The starting design was a nanobody modelled against a helical WXG100 family type VII secretion target from Arcobacteraceae. It lay across the helices, touching them with CDR3, CDR2 and part of its framework.

Target sequence: MSSQVFVNPEEIDRFIAEINNFLESLSSSTSRLNHSFETLADSWQDRKRHEFEEQYKELLQVLKQFENSSEEKVQHLNVLSHRAKDYLGS

Starting nanobody, numbered sequentially rather than by an antibody scheme: QVQLQESGGGLVQPGGSLRLSCAASGRISSNYTYSWFRQAPGKEREFVAVAHGRGGSTFYADSVQGRFTVSRDDAKNTVYLQMNSLKPEDTAVYYCAIDPGLIQIIEDAYWGQGTQVTVSS

Co-folded model of the target and the binder:
């Protein structure tokens, strides 16, 4: 048997759980930030409001891209963990 | 395409309760985030509550915290808003929205057409 290929599937599963916990925290924090921005924007009465609002939305797009990338990695890690469990259990 | 239909609005006395529903159709994932917004006459649409996908965590605007409860039934692609201790300032058209994924971006969300809630004597 090759010794080059082993990864601990329980450590993979733990890391998946940590990524999912992080994404949940990010989601919750972003919702709080969006609400705070709504309050700021409601009282912001000059023309620079729209410029800042567009910049803020660009930051949200970056977070969305991070979420999408992380979900892809979690899918890949799930496959790797399943394959490692099958290999070790045989 | 995702389509949303709100229901459950109506006229209620101060201190009363209503339960809103929003049924989504189309290709929906449990990762999608449901939220409620409202718009009173002459005001911009404002956030009310969110039920995040994937863990079901919730968050509420300060003005409704403790009085409103958002929940979701992913098997039915439906989100609910239980509104208790209603006040005249809760009068608005209530909209549901669904966003792909966990990060909410209003411009990317699918919106319903709204349901009227009126709190009056």
């Amino acid at each position: 048997m090759s010794s080059q290929v082993f990864v601990n599937p329980e450590e993979i599963d733990r890391f998946i759980a940590e990524i999912n916990n992080f994404l949940e925290s990010l989601s919750s924090s972003t919702s709080r930030l969006n609400h705070s921005f709504e309050t700021l924007a409601d009282s912001w009465q000059d023309r620079k409001r729209h410029e800042f609002e567009e910049q803020y939305k660009e930051l949200l797009q970056v977070l969305k891209q991070f979420e999408n990338s992380s979900e892809e990695k979690v899918q890949h890690l799930n496959v790797l963990s399943h394959r490692a469990k099958d290999y070790l259990g045989s | 395409q995702v389509q949303l239909q709100e229901s459950g609005g109506g006229l209620v006395q101060p201190g009363g309760s209503l339960r809103l529903s929003c049924a989504a159709s189309g290709r929906i994932s449990s990762n999608y985030t449901y939220s409620w917004f409202r718009q009173a006459p002459g005001k911009e649409r404002e956030f009310v509550a969110v039920a995040h996908g994937r863990g079901g965590s919730t968050f509420y605007a300060d003005s409704v915290q403790g009085r409103f409860t958002v929940s979701r039934d992913d098997a039915k692609n439906t989100v609910y808003l239980q509104m208790n201790s209603l006040k005249p300032e809760d009068t608005a058209v209530y909209y549901c929205a669904i966003d792909p994924g966990l990060i909410q971006i209003i411009e990317d969300a699918y919106w319903g057409q709204g349901t009227q809630v009126t709190v009056s004597s």

In CDR3, L102 and I103 rested on a patch containing the target's L23, L26, T30 and L63, while their backbone hydrogen-bonded to its S27, K64 and E67. The binder's I105 covered the target's L60, Q61 and K64. In CDR2, R54 formed a salt bridge with the target's E71, and H52 hydrogen-bonded to its S27 and S31. The binder's F47 and F59 flanked the target's H35. All structures and binding outcomes here come from computation, not experiment.

Trial 1 made D99->I and P100->H in CDR3, and the modelled interaction got stronger. Position 99 traded a salt bridge with the target's K64 for a glancing contact, while H100 kept the backbone hydrogen bond to that lysine. The binder's D62 gained a backbone bond to the target's H35, and its D108 lost a bond to Q61. The salt bridge was apparently dispensable, though neither mutation can be credited alone. This became the current lead.

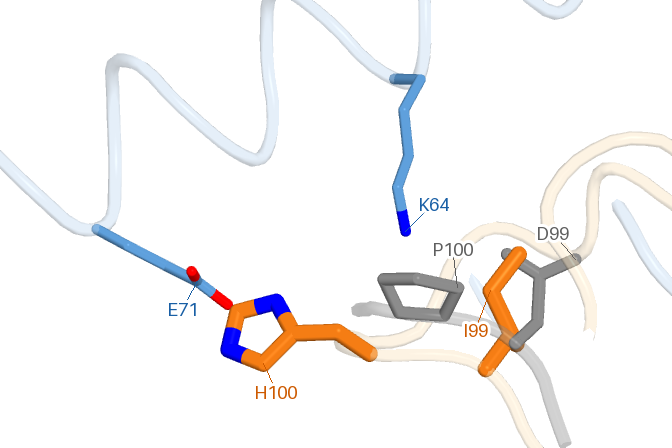
D99->I and P100->H near the target's K64 and E71, with old side chains gray, new ones orange and target residues blue. Here and below, any dashes link polar atoms that lie close in one sampled model; the description keeps to bonds found in a majority of the models.

Trial 2 introduced L102->H and I103->D, which were predicted to be very harmful. The variant could not be placed reliably on the target. Both original side chains had made extensive nonpolar contact, and an aspartate among the target's L26 and L63, close to E67, would probably be costly to bury.

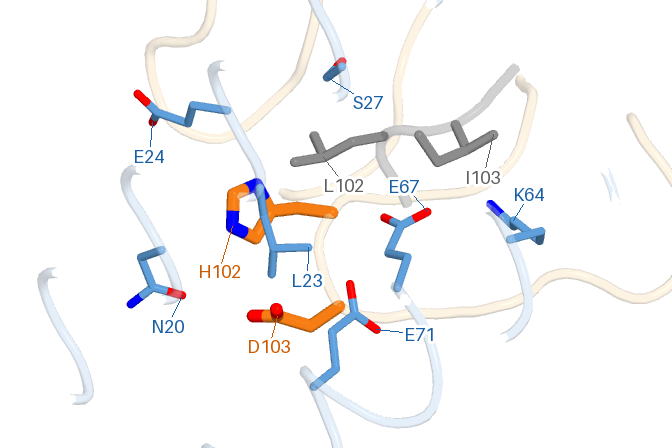
L102->H and I103->D laid onto the earlier pose, near the target's L23, S27, K64 and E67.

With I103->R and E107->R in trial 3, the modelled interface deteriorated sharply and no dependable pose emerged. Arginine at 103 brought a long, charged side chain to the same nonpolar patch. At 107 it replaced a salt bridge to the target's K57 with likely repulsion. Either could account for the loss.

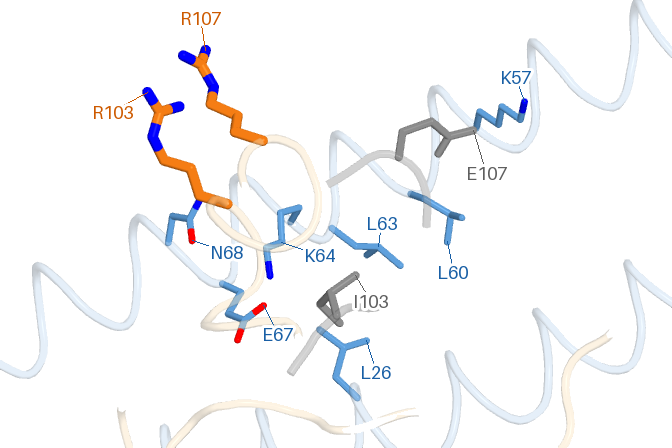
I103->R and E107->R laid onto the earlier pose, near the target's L26, K57 and L63.

Trial 4 paired N31->D in CDR1 with G101->S in CDR3, and the modelled interaction got much weaker, leaving the pose uncertain. Both binder residues had only brushed the target's E71, with G101 also near K64 and E67. Aspartate may have repelled E71, or the loop may need glycine's small size and backbone freedom.

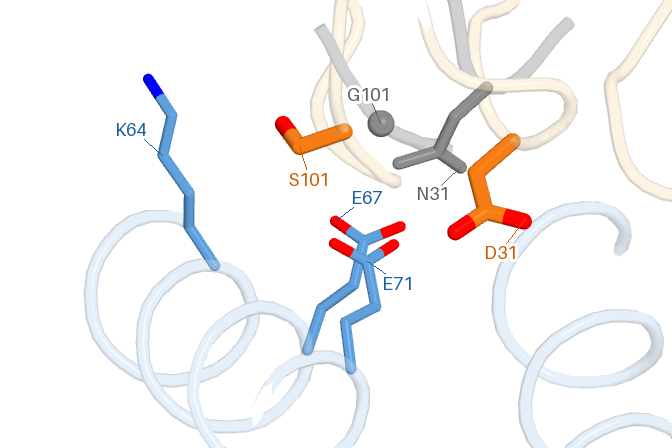
N31->D and G101->S near the target's K64, E67 and E71.

In trial 5, N31->L, V50->T and G101->P were predicted to do severe harm, again without a trustworthy pose. The binder's V50 had only grazed the target's S31, so all the replaced contacts were light. Leucine added no charge at 31, which makes the loss of glycine a plausible, unproven link with the previous trial.

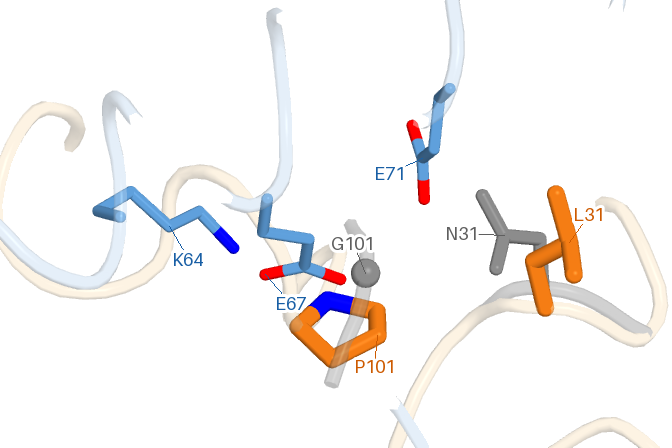
N31->L and G101->P laid onto the earlier pose, near the target's K64, E67 and E71.

Trial 6 placed R54->D and G55->K in CDR2, and the modelled interface deteriorated. D54 lost the arginine's hydrogen bond to the target's N20 and its salt bridge to E71. K55 merely skimmed the target's N21 and E24. A bond gained between the binder's S57 and the target's E24 did not compensate.

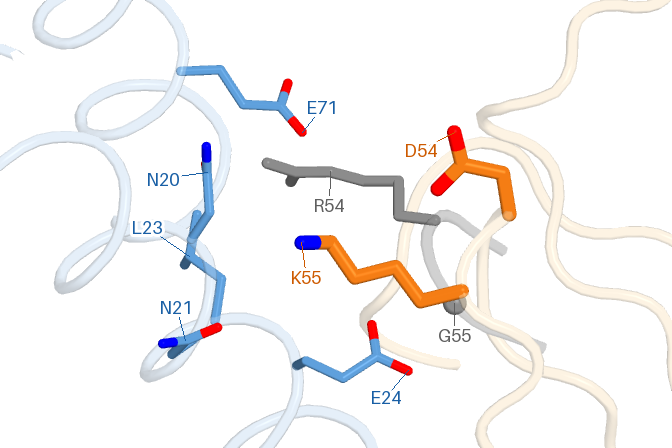
R54->D and G55->K near the target's N20, N21, E24 and E71.

Trial 7 combined H52->G, S57->N and I103->R, and the modelled interaction became far weaker, with no credible placement. Glycine removed the ring that had bonded to the target's S27 and S31, and arginine again displaced the central isoleucine. The binder's S57, only lightly touching the target's S28, had less to lose.

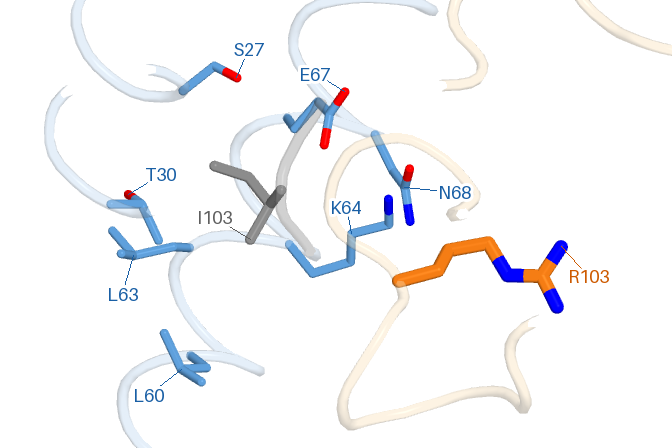
I103->R laid onto the earlier pose, near the target's T30, L63, K64 and E67.

For trial 8, N31->D and S57->R were predicted to be strongly harmful, and the binding pose was unresolved. Their former light contacts with the target's E71 and S28 do not explain so large a drop. Charge repulsion at 31 or crowding at 57 is possible.

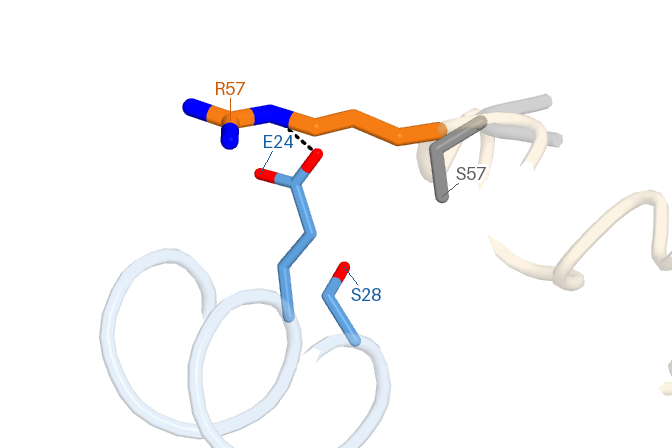
S57->R near the target's E24 and S28.

Trial 9 brought R54->T and I105->P, and the modelled interface deteriorated badly, with no reliable pose. Threonine could not replace the salt bridge to the target's E71. Proline removed the side chain covering its L60, Q61 and K64, and may have distorted CDR3.

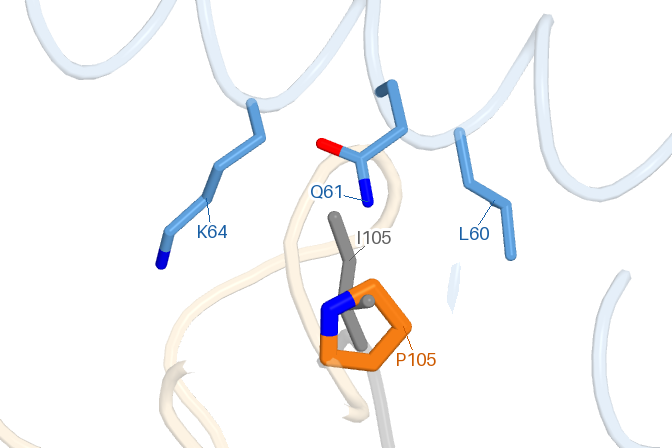
I105->P laid onto the earlier pose, near the target's L60, Q61 and K64.

In trial 10, V50->I, Q104->V and A109->L were predicted to be helpful. I50 still only grazed the target's S31, V104 traded a backbone bond to its N34 for a faint contact, and L109 made no lasting contact. The binder's I103 newly reached the target's S27, hinting at a better-seated loop, but the contacts say little more. All three mutations entered the current lead.

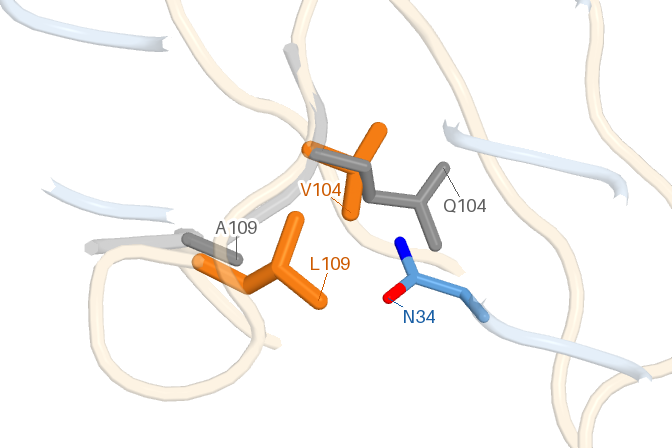
Q104->V and A109->L, with the target's N34.

Trial 11 tested R54->A and S57->Q, and the modelled interaction got weaker. Alanine gave up the salt bridge with the target's E71. Q57 gained a hydrogen bond to its S28, and the binder's H52 and L102 gained bonds to its S27, but these apparently counted for less than the charge pair.

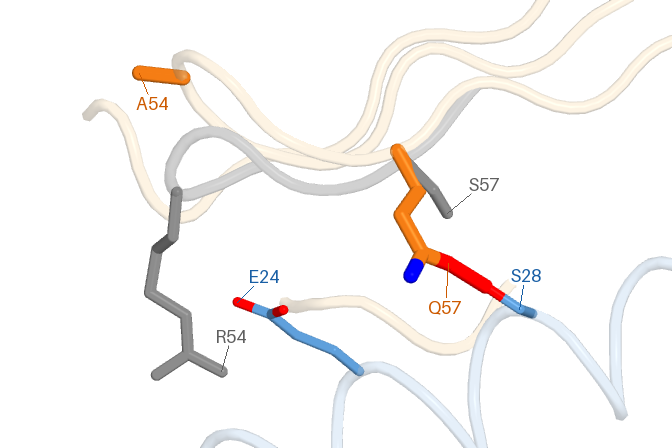
R54->A and S57->Q near the target's E24 and S28, with the old binder laid onto the new pose.

With I50->V and I105->V in trial 12, the modelled interface improved. Position 50 returned to its starting residue and kept its light contact. The shorter V105 stayed against the target's L60 and K64 but withdrew from Q61. The binder's D108 regained its bond to Q61, perhaps given more room, and I99 settled against K64. This became the current lead, in which the binder's N31 also hydrogen-bonded to the target's E71.

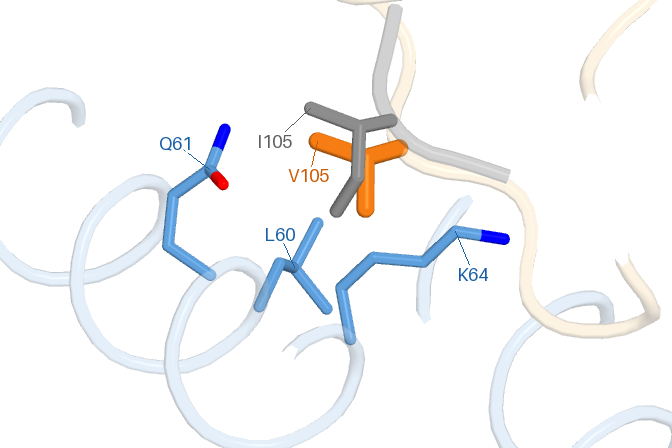
I105->V near the target's L60, Q61 and K64.

Trial 13 made N31->Y, S57->A and G101->Y, and the modelled interaction weakened drastically, leaving no convincing pose. It replaced the asparagine bonded to the target's E71 and put bulky rings at two binder positions bordering that glutamate, where there may be too little space.

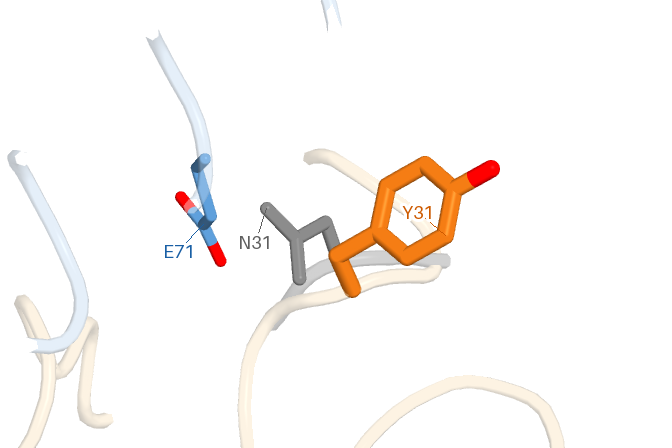
N31->Y laid onto the earlier pose, near the target's E71.

In trial 14, V50->E and L102->H were predicted to be highly harmful. E50 gained a hydrogen bond to the target's S31, and H102 kept the backbone bond to E67, but the leucine's packing against L23 and E24 vanished. The binder's R54 moved against the target's L23 and S27, while its F59 came off H35. New polar bonds seemingly could not repay the lost packing.

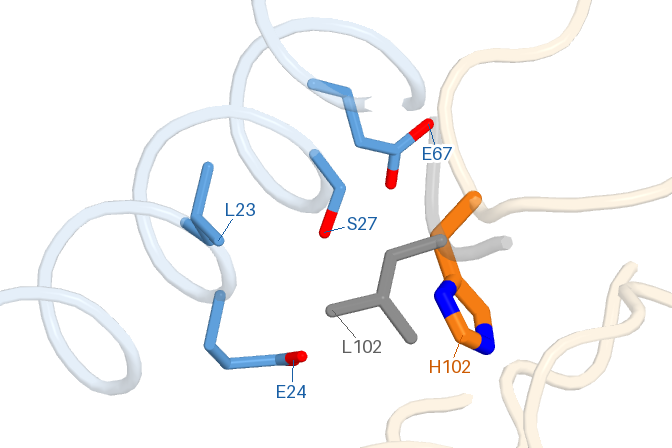
L102->H near the target's L23, E24, S27 and E67.

Trial 15 introduced G101->D and I103->D, and the modelled interface deteriorated steeply, with no pose to rely on. Both acids would sit near the target's E67, and the isoleucine's contact with L26, T30 and L63 would be forfeited.

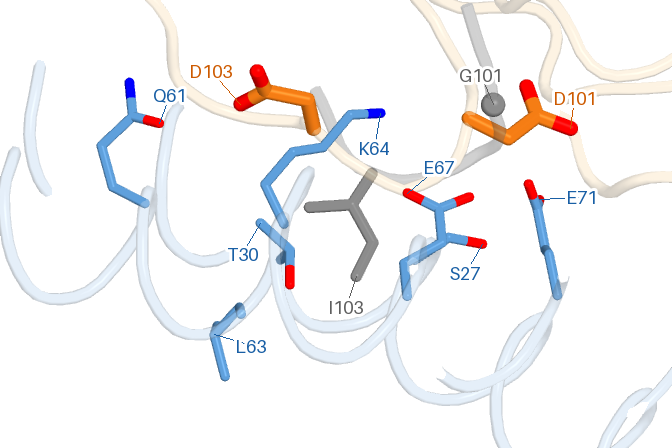
G101->D and I103->D laid onto the earlier pose, near the target's T30, L63, E67 and E71.

Trial 16 tried I99->D and H100->L, and the modelled interaction got weaker. D99 restored the salt bridge to the target's K64, but L100 lost the backbone bond there and I103 no longer rested against that lysine. The binder's N31 also lost its bond to the target's E71. Together with trial 1, this suggests that close fit around K64 matters more than pairing its charge.

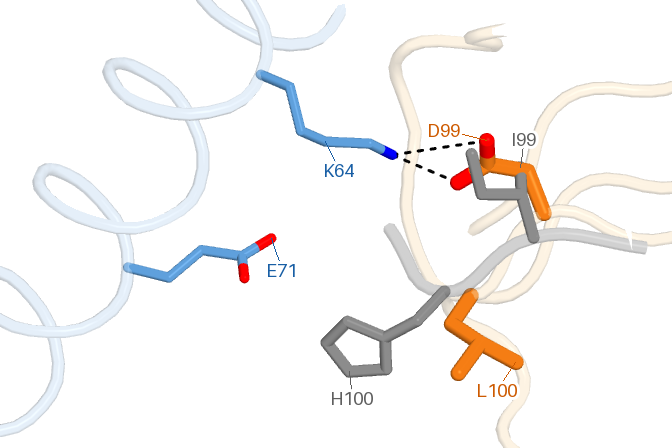
I99->D and H100->L near the target's K64 and E71.

In trial 17, N31->F and R54->K were predicted to be harmful. K54 preserved the salt bridge with the target's E71, but F31 could not hydrogen-bond to it. The binder's E44 also lost its salt bridge with the target's R49. A positive charge at 54 was therefore not enough to offset the other changes.

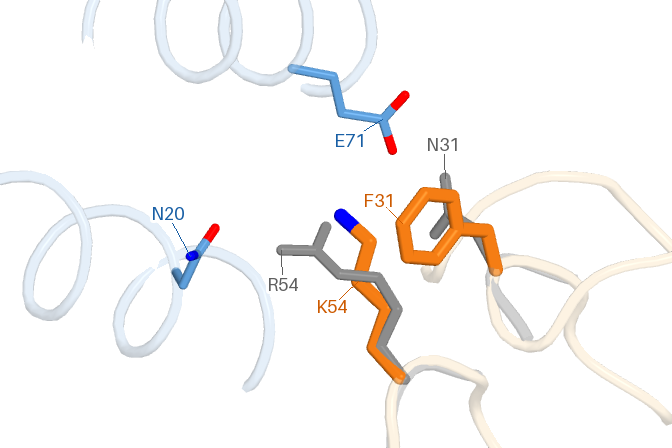
N31->F and R54->K near the target's N20 and E71.

The best design was the one from trial 12, carrying D99->I, P100->H, Q104->V, I105->V and A109->L, all in CDR3. Its modelled interaction was much stronger than that of the start, and its interface was confidently predicted.

Final sequence: QVQLQESGGGLVQPGGSLRLSCAASGRISSNYTYSWFRQAPGKEREFVAVAHGRGGSTFYADSVQGRFTVSRDDAKNTVYLQMNSLKPEDTAVYYCAIIHGLIVVIEDLYWGQGTQVTVSS

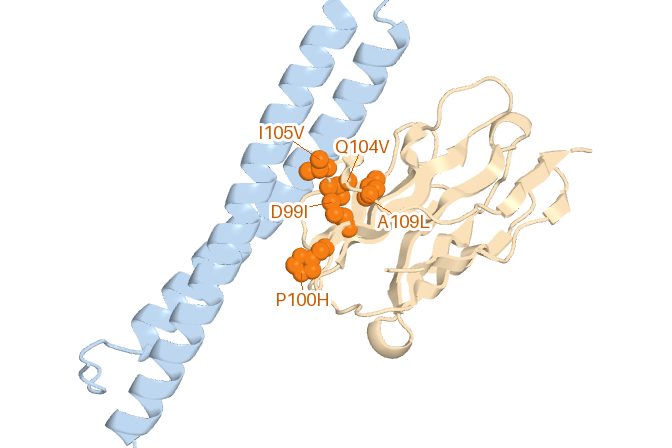
The final complex, with the target pale blue, the binder pale orange and side chains that differ from the start as orange spheres.

The predictions favor a nonpolar CDR3 held by backbone hydrogen bonds to the target's K64, E67 and N34. The binder's I103 fills the patch around the target's L26, T30 and L63, with L102 on L23, V105 on L60, and I99 and H100 at K64. Around this core, they favor the binder's R54 and N31 as polar partners for the target's E71, H52 against its S27 and S31, and the aromatic F47 and F59 beside its H35.

They disfavor charge at binder position 103, histidine at 102, proline at 105, loss of the positive charge at 54, and replacement of G101 or N31. Because mutations always came in groups, each warning is an inference. Across these trials, a new hydrogen bond or salt bridge did not make up for lost packing in CDR3.